# Changes to a minibinder against an Activator of Hsp90 ATPase homologue

Target, from a Rhodobacterales Activator of Hsp90 ATPase homologue 1/2-like C-terminal domain-containing protein: MSDIRLEREFPVTQKRLFEVLSTQSHIVQWWGHDGWIMIEEQLDFSRTGPWFADMRSEEGNRFKLSGQVTRVSPHDIIGFTWGWHDEEDQRGPESHVTFTIAETAKGARLVVDHRELVSDDIAAQHERGWGGPLSRLERLLSIETKN

Starting minibinder, 64 residues: HPLTPRQKYYKAKIEKNKIKYKAALKLRRELRAQGASKEAIREAAVLVLKYLVSIFDNVVPFGQ

The predicted pose of the binder on its target:
Amino acid sequence: MSDIRLEREFPVTQKRLFEVLSTQSHIVQWWGHDGWIMIEEQLDFSRTGPWFADMRSEEGNRFKLSGQVTRVSPHDIIGFTWGWHDEEDQRGPESHVTFTIAETAKGARLVVDHRELVSDDIAAQHERGWGGPLSRLERLLSIETKN
Amino acid sequence: HPLTPRQKYYKAKIEKNKIKYKAALKLRRELRAQGASKEAIREAAVLVLKYLVSIFDNVVPFGQ
């Protein structure tokens, strides 16, 4: 089992960052990678319960994720489980993600803890993979602050 | 328009990982059909995951 941790700071309030991380209308704008399309989703991270994202790449490859939102501390913490589905719609090994949000002098910080990934190799891939959605989130919040 | 050398490299890598992903799915199906152990089937499921997520790994640049 392997864990990864990433941090990013954004020029928005802690409350606003929580809203963008937890509300479906915002999540669909940054979840995934550039060029991917959200086909179907259930992405309410503001309360506990099931979630999923069914996505397609530009090349037509399917990428479906699902889990449970297990913990919500408003403005502070979102905890959820994470499992990829294969093309036979079978959910693979489960891991755990925690978003931790804190106020900073210049805005708010997001810490992503992704724990219990099955191997170091898979953990390294997910550490690189988080770069996509986190860059999209950065761009989304940068456009917002310029308006 | 033609792909750049970098784009051609990543496209080939995606196709290689898709082949491995399909092979891992086939292995898991075969192990289940043979009544293989839960351990063997779980190991095949880890391979399916490895190669599934490797398909999108090339959206992340190399370290150089």
């Amino acid at each position: 089992m392997s864990d990864i941790r990433l941090e990013r700071e954004f020029p928005v309030t802690q409350k606003r960052l929580f809203e963008v991380l937890s509300t479906q209308s915002h999540i669909v704008q940054w979840w995934g990678h550039d060029g991917w399309i959200m086909i179907e989703e259930q992405l309410d991270f503001s309360r506990t319960g099931p979630w999923f994202a069914d996505m397609r790449s530009e090349e037509g490859n399917r990428f479906k994720l699902s889990g449970q939102v297990t913990r919500v501390s408003p403005h502070d913490i979102i905890g959820f489980t994470w499992g990829w589905h294969d093309e036979e719609d079978q959910r693979g090994p489960e891991s755990h993600v925690t978003f931790t949000i804190a106020e900073t002098a210049k805005g708010a910080r997001l810490v992503v803890d992704h724990r219990e990934l099955v191997s170091d190799d898979i953990a390294a891939q997910h550490e690189r993979g988080w770069g996509g959605p986190l860059s999209r989130l950065e761009r989304l919040l940068s456009i917002e602050t310029k308006n | 328009h033609p792909l750049t050398p970098r784009q051609k490299y990543y496209k080939a890598k995606i196709e290689k990982n898709k082949i491995k992903y399909k092979a891992a799915l086939k292995l898991r199906r075969e192990l289940r059909a043979q009544g293989a152990s839960k351990e063997a089937i779980r190991e095949a499921a880890v391979l399916v995951l490895k190669y599934l997520v490797s398909i999108f790994d090339n959206v992340v640049p190399f370290g150089q």

The binder's first helix lays arginines and a lysine along the target's acidic loop, Asp86 to Glu88. Its second helix covers an aromatic patch formed by target Trp36, Phe63 and Trp84, and meets the target helix carrying Ile122, Gln125 and Arg128. All structures and binding outcomes here are computed, not measured. The starting design is the first running best.

Candidate 1. Does Arg28His/Val59Leu compromise binding? Result: Yes, predicted binding is severely compromised. Binder Arg28 forms salt bridges with target Asp86 and Glu88, while binder Val59 has no steady contact. The variant cannot be placed reliably on the target. Shorter, mostly neutral histidine probably loses the bridges, though the changes are not tested separately.

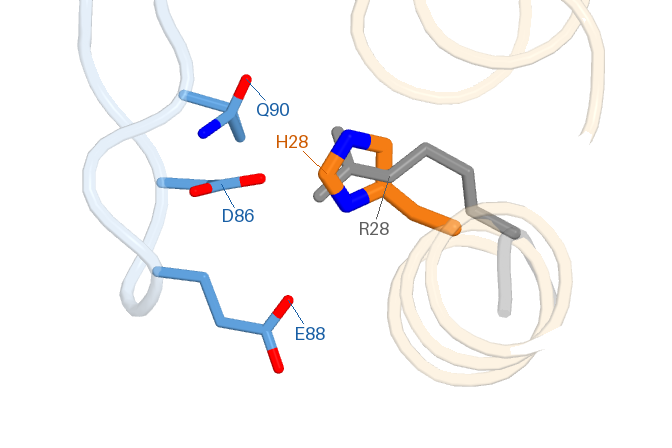
Arg28His near target Asp86, Glu88 and Gln90, with the old side chain gray, the new one orange and target residues blue. Throughout, dashed lines are the polar contacts of just the one model drawn; the text goes by what most predictions agree on, which may be fewer bonds.

Candidate 2. What is the predicted binding consequence of Arg28Tyr/Val53Gln? Result: Decline, and a large one. Tyrosine removes the charge facing the acidic loop, and glutamine puts a polar group where valine rests against target Trp84, Gln125 and His126. Either could hurt, but no dependable bound structure emerges.

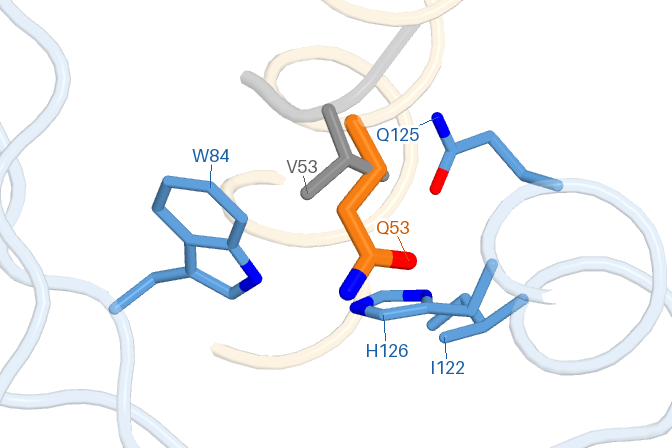
Val53Gln laid onto the earlier design's pose, beside target Trp84, Gln125 and His126.

Candidate 3. Any binding benefit from Val48Lys/Val53Ser/Asp57Val? Result: None, it is a major predicted liability. In the running best, binder Val48 touches target Asp86, binder Val53 meets target Trp84, and binder Asp57 pairs with target Arg128. The variant's placement is uncertain, but reduced nonpolar packing and the missing salt bridge are plausible costs.

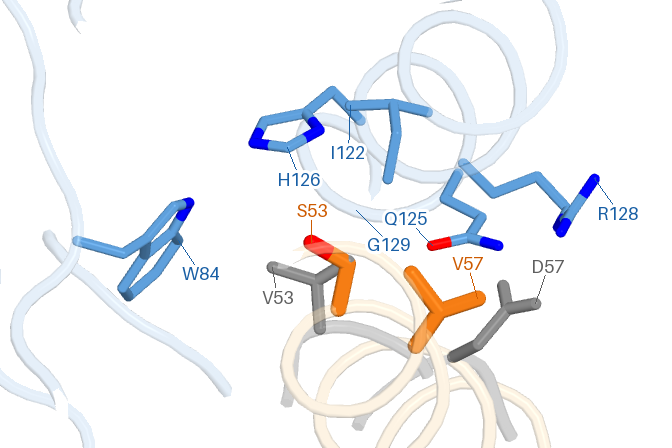
Val53Ser/Asp57Val with target Trp84, Gln125 and Arg128.

Candidate 4. If Leu49Lys/Ile55Tyr/Asp57Asn were made, would binding suffer? Result: Yes, it is expected to suffer greatly. Lysine brings charge to where leucine nestles among target Trp84, Pro93 and Ile122. Tyrosine adds bulk beside target Phe63, and asparagine removes the charge facing target Arg128. With no reliable complex, each remains only a suspect.

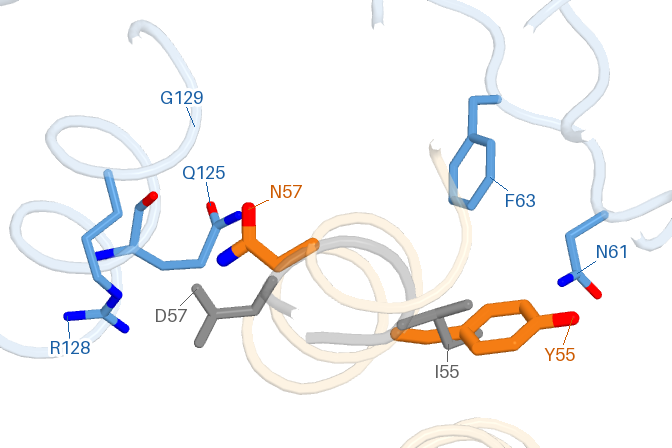
Ile55Tyr/Asp57Asn overlaid on the earlier design's pose, near target Phe63, Gln125 and Arg128.

Candidate 5. Does Arg42Tyr/Ser54Gln make the association less stable? Result: No, the modelled association becomes far more stable. Neither original residue has a steady contact. The tyrosine now lies against target Pro93, a favorable kind of ring pairing, while the glutamine only grazes target Gln125. Elsewhere, binder Leu52 gains target Trp84 and binder Val59 gains target Asn61 and Phe63, although binder Val53 and Phe56 lose some contact with the target helix. The tyrosine may help by extending the interface, but it is not isolated. Both changes enter the running best.

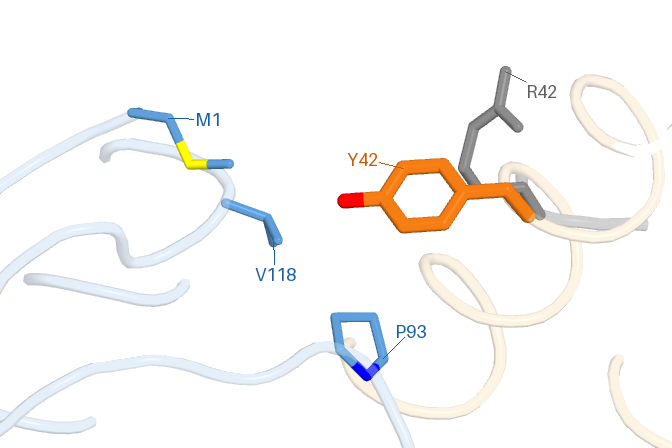
Arg42Tyr with target Pro93 and Val118.

Candidate 6. Does Val46Glu/Gly63Asp compromise binding? Result: No, predicted binding is about the same. Binder position 46 only brushes target Pro93 and Val118 with either side chain. The new aspartate hydrogen-bonds to target Trp36 and the backbone of target Glu58, but sits near that glutamate's negative charge, which may cancel the gain. Neither change is kept.

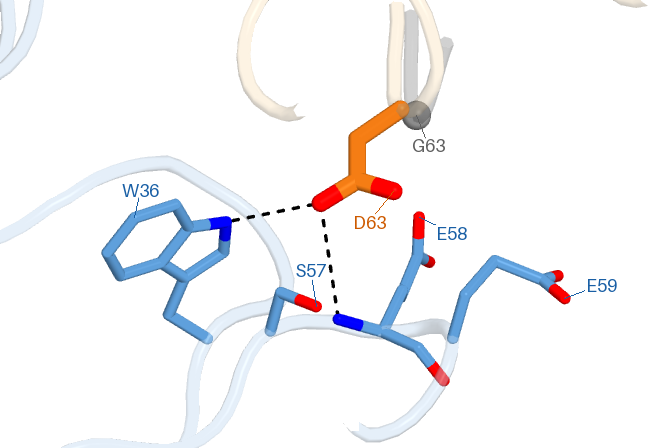
Gly63Asp with target Trp36, Glu58 and Glu59.

Candidate 7. What verdict describes the predicted effect of Val60Ser/Phe62His on binding? Result: Decline. Serine still touches target His33, with less nonpolar surface than valine, and histidine loses the phenylalanine's contact with target Glu59. Binder Val59 also leaves target Asn61, suggesting that this end of the helix loosens.

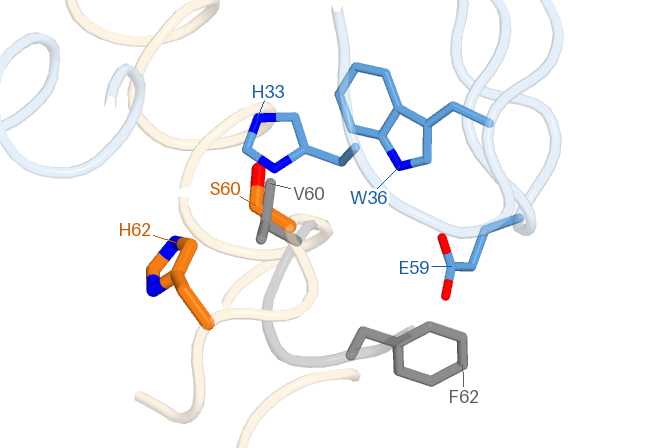
Val60Ser/Phe62His with target His33, Trp36 and Glu59.

Candidate 8. Any binding benefit from Ile55Val/Phe56Arg/Val60Leu? Result: None, predicted binding is far weaker. Binder Phe56 sits among target His33, Trp36, Phe63 and Trp84. Arginine hydrogen-bonds to the backbone of target Gln125 but gives up target His33 and Trp84, and its charge probably suits the patch poorly. The smaller Val55 of the binder scarcely reaches target Phe63, while the new leucine keeps target His33.

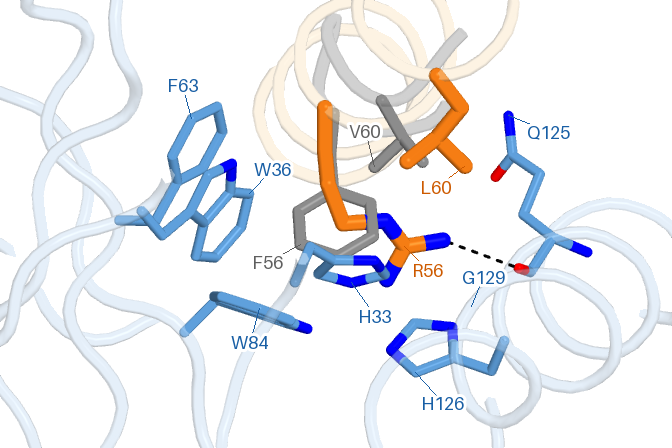
Phe56Arg/Val60Leu with target His33, Trp36, Phe63 and Trp84.

Candidate 9. If Tyr21His/Leu52Arg were made, would binding suffer? Result: Yes, computed binding falls sharply. Binder Tyr21 lies along target Asp86 and Glu87 and hydrogen-bonds to the latter's backbone, while binder Leu52 meets target Phe63 and Trp84. Histidine may fall short of that bond and arginine may crowd the rings, though there is no trustworthy structure to check.

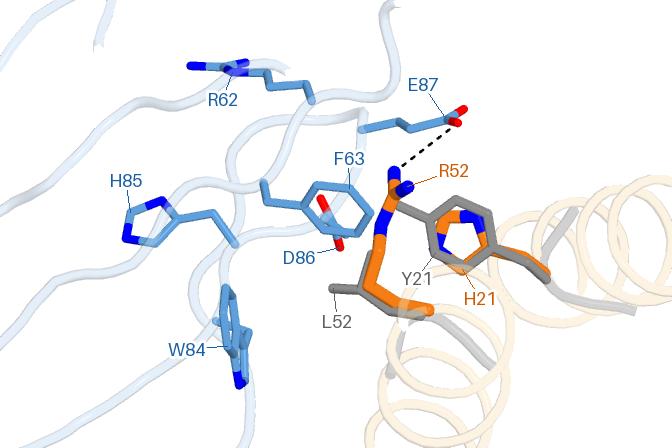
Tyr21His/Leu52Arg with target Phe63, Trp84, Asp86 and Glu87.

Candidate 10. Does His1Gly/Lys20Leu/Gln54Ser make the association less stable? Result: Yes, it is predicted to be less stable. Binder positions 1 and 20 have no steady contact before or after, and serine gains a hydrogen bond to target Gln125. Binder Lys50 gains target Asp121 and Ile122, but binder Lys18 loses target Asn61, and binder Val59 loses target Asn61 and Phe63. The changed residues' own contacts do not explain the decline.

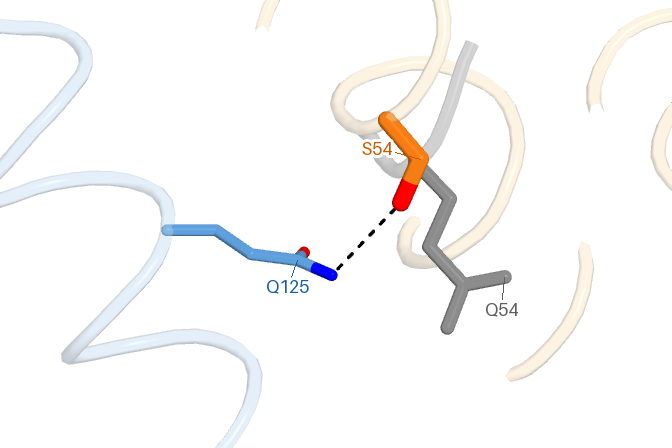
Gln54Ser with target Gln125.

Candidate 11. Is binding compromised by Lys50Ile/Leu52Asn? Result: No, modelled binding is essentially intact. Isoleucine settles against target Ile122, which lysine only skims. Asparagine trades leucine's contacts with target Phe63 and Trp84 for a hydrogen bond to the backbone of target His85. Gains and losses appear to balance, and the running best stays.

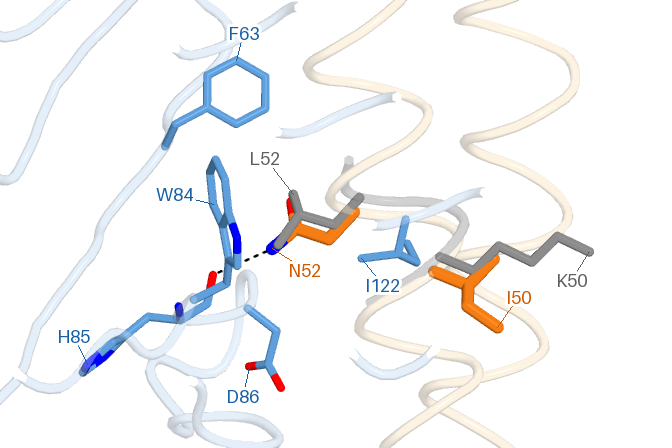
Lys50Ile/Leu52Asn with target Phe63, Trp84, His85 and Ile122.

Candidate 12. What does Arg32Gln/Val53Leu/Asp57Ser mean for predicted binding? Result: Decline. Glutamine keeps the hydrogen bond to target Gln90. Leucine retains target Trp84 and exchanges target Gln125 for Ile122 and His126. Serine loses the salt bridge to target Arg128, a plausible cost, though binder Val59 and Phe62 also lose contacts.

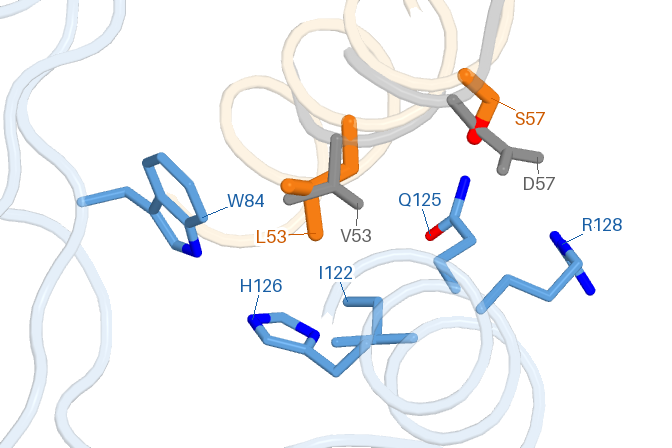
Val53Leu/Asp57Ser with target Trp84, Ile122, His126 and Arg128.

Candidate 13. Any binding benefit from Lys22Asn/Val53His/Phe56Met? Result: None, the predicted loss is large. Asparagine drops the salt bridge to target Glu87, and methionine stays on the aromatic patch but loses target His33. The histidine adds hydrogen bonds to target Trp84 and His126, apparently too little to make up for a lost charge and ring.

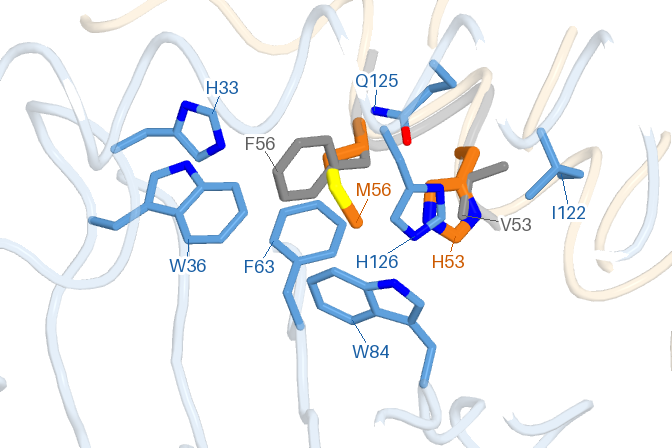
Val53His/Phe56Met with target His33, Trp36, Trp84 and His126.

Candidate 14. If Arg28Met/Arg29Glu/Phe62Tyr were made, would binding suffer? Result: Yes, it is expected to suffer badly. Both arginines bridge to the target's acidic loop, so making one neutral and the other negative probably replaces attraction with repulsion. No clear binding mode is found, leaving the fate of the phenylalanine's contact with target Glu59 unknown.

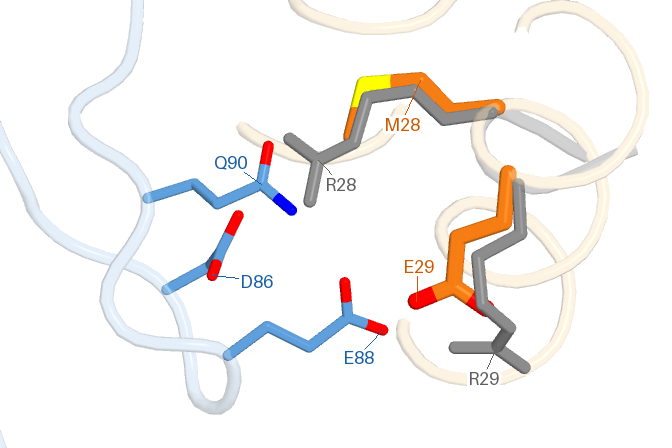
Arg28Met/Arg29Glu laid onto the earlier design's pose, near target Asp86, Glu88 and Gln90.

Candidate 15. Does Leu49Gln/Ile55Ala make the association less stable? Result: Yes, the computed association is much less stable. Glutamine keeps target Trp84 and hydrogen-bonds to the backbone of target Pro93, but loses leucine's packing against that proline and target Ile122. Alanine still touches target Phe63, while binder Phe56 slips off it. Thinner hydrophobic coverage is a likely cause.

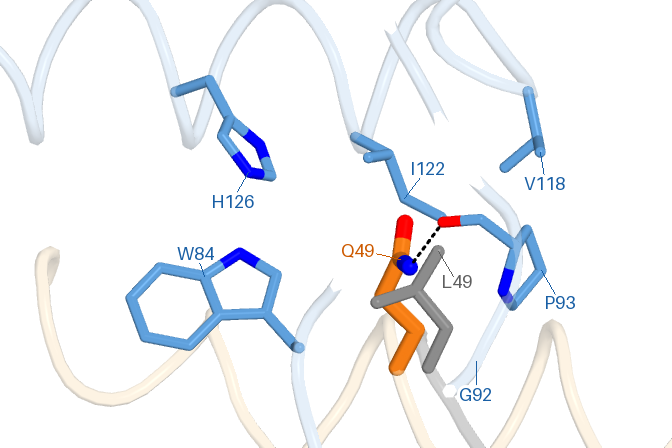
Leu49Gln with target Trp84, Pro93 and Ile122.

Candidate 16. Does His1Ser/Gln54Ser/Pro61Lys compromise binding? Result: It does not, it strengthens predicted binding. Binder Ser54 hydrogen-bonds to target Gln125, and binder Ser1 has no steady contact. Unlike proline, the lysine reaches target Arg128, despite their like charges. Binder Leu49, Val53 and Phe56 gain target Val118, His126 and Gly129 respectively, while binder Leu52 loses target Trp84. Gln54Ser also appears in candidate 10, so its companions seem to matter, and removing a proline may let the helix sit better. All three changes are carried forward.

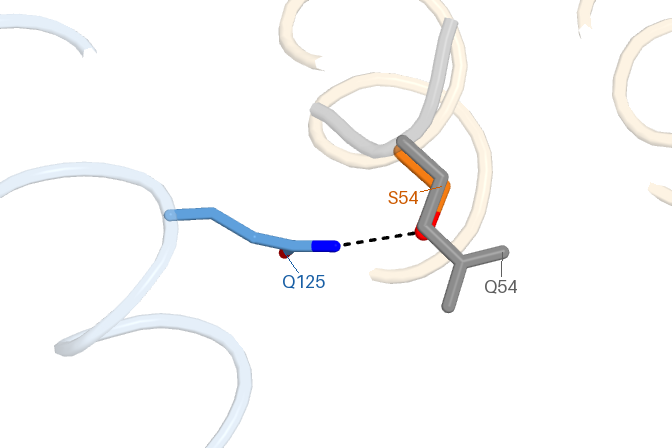
Gln54Ser beside target Gln125.

Candidate 17. What is the predicted binding consequence of Tyr21Asp/Ser54Asn/Lys61Glu? Result: Decline, a steep one. Aspartate replaces the ring lying on target Asp86 and Glu87 with a charge that probably repels them. Asparagine could disturb the bond to target Gln125 and glutamate could attract target Arg128, but the variant's position is too uncertain to tell.

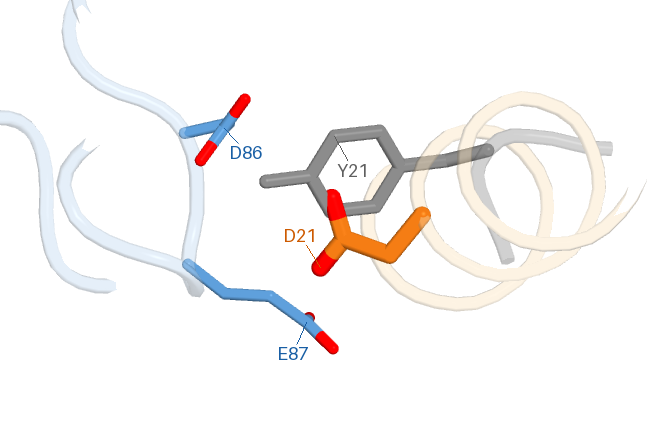
Tyr21Asp overlaid on the earlier design's pose, beside target Asp86 and Glu87.

The overall best is candidate 16, predicted to bind far better than the start. It carries His1Ser/Arg42Tyr/Pro61Lys, with position 54 back at its original serine.

Final sequence: SPLTPRQKYYKAKIEKNKIKYKAALKLRRELRAQGASKEAIYEAAVLVLKYLVSIFDNVVKFGQ

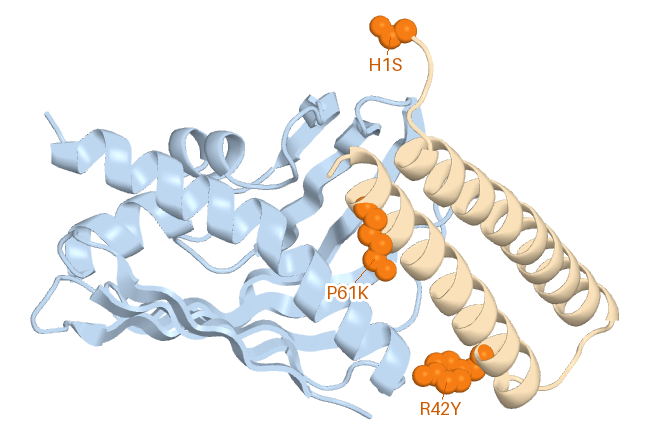
The whole final complex, with the target pale blue, the binder pale orange and side chains that differ from the start as orange spheres.

On the binder's first helix, the predictions favor positive side chains at positions 22, 28 and 29 and a tyrosine at 21, all facing the target's acidic loop. On its second helix, they favor nonpolar Leu49, Val53 and Ile55 and aromatic Phe56 over the target's aromatic patch, with an acid at 57 opposite target Arg128. The best design also has binder Tyr42 on target Pro93, nonpolar residues at binder positions 59, 60 and 62, and lysine in place of proline at 61. Binder positions 46, 50, 52 and 63 show some latitude.

Because every candidate combines changes, these preferences are inferences. The predictions argue against acids facing the acidic loop, against giving up its salt bridges, and against polar or charged side chains at binder positions 49, 53 and 56, even when they add hydrogen bonds.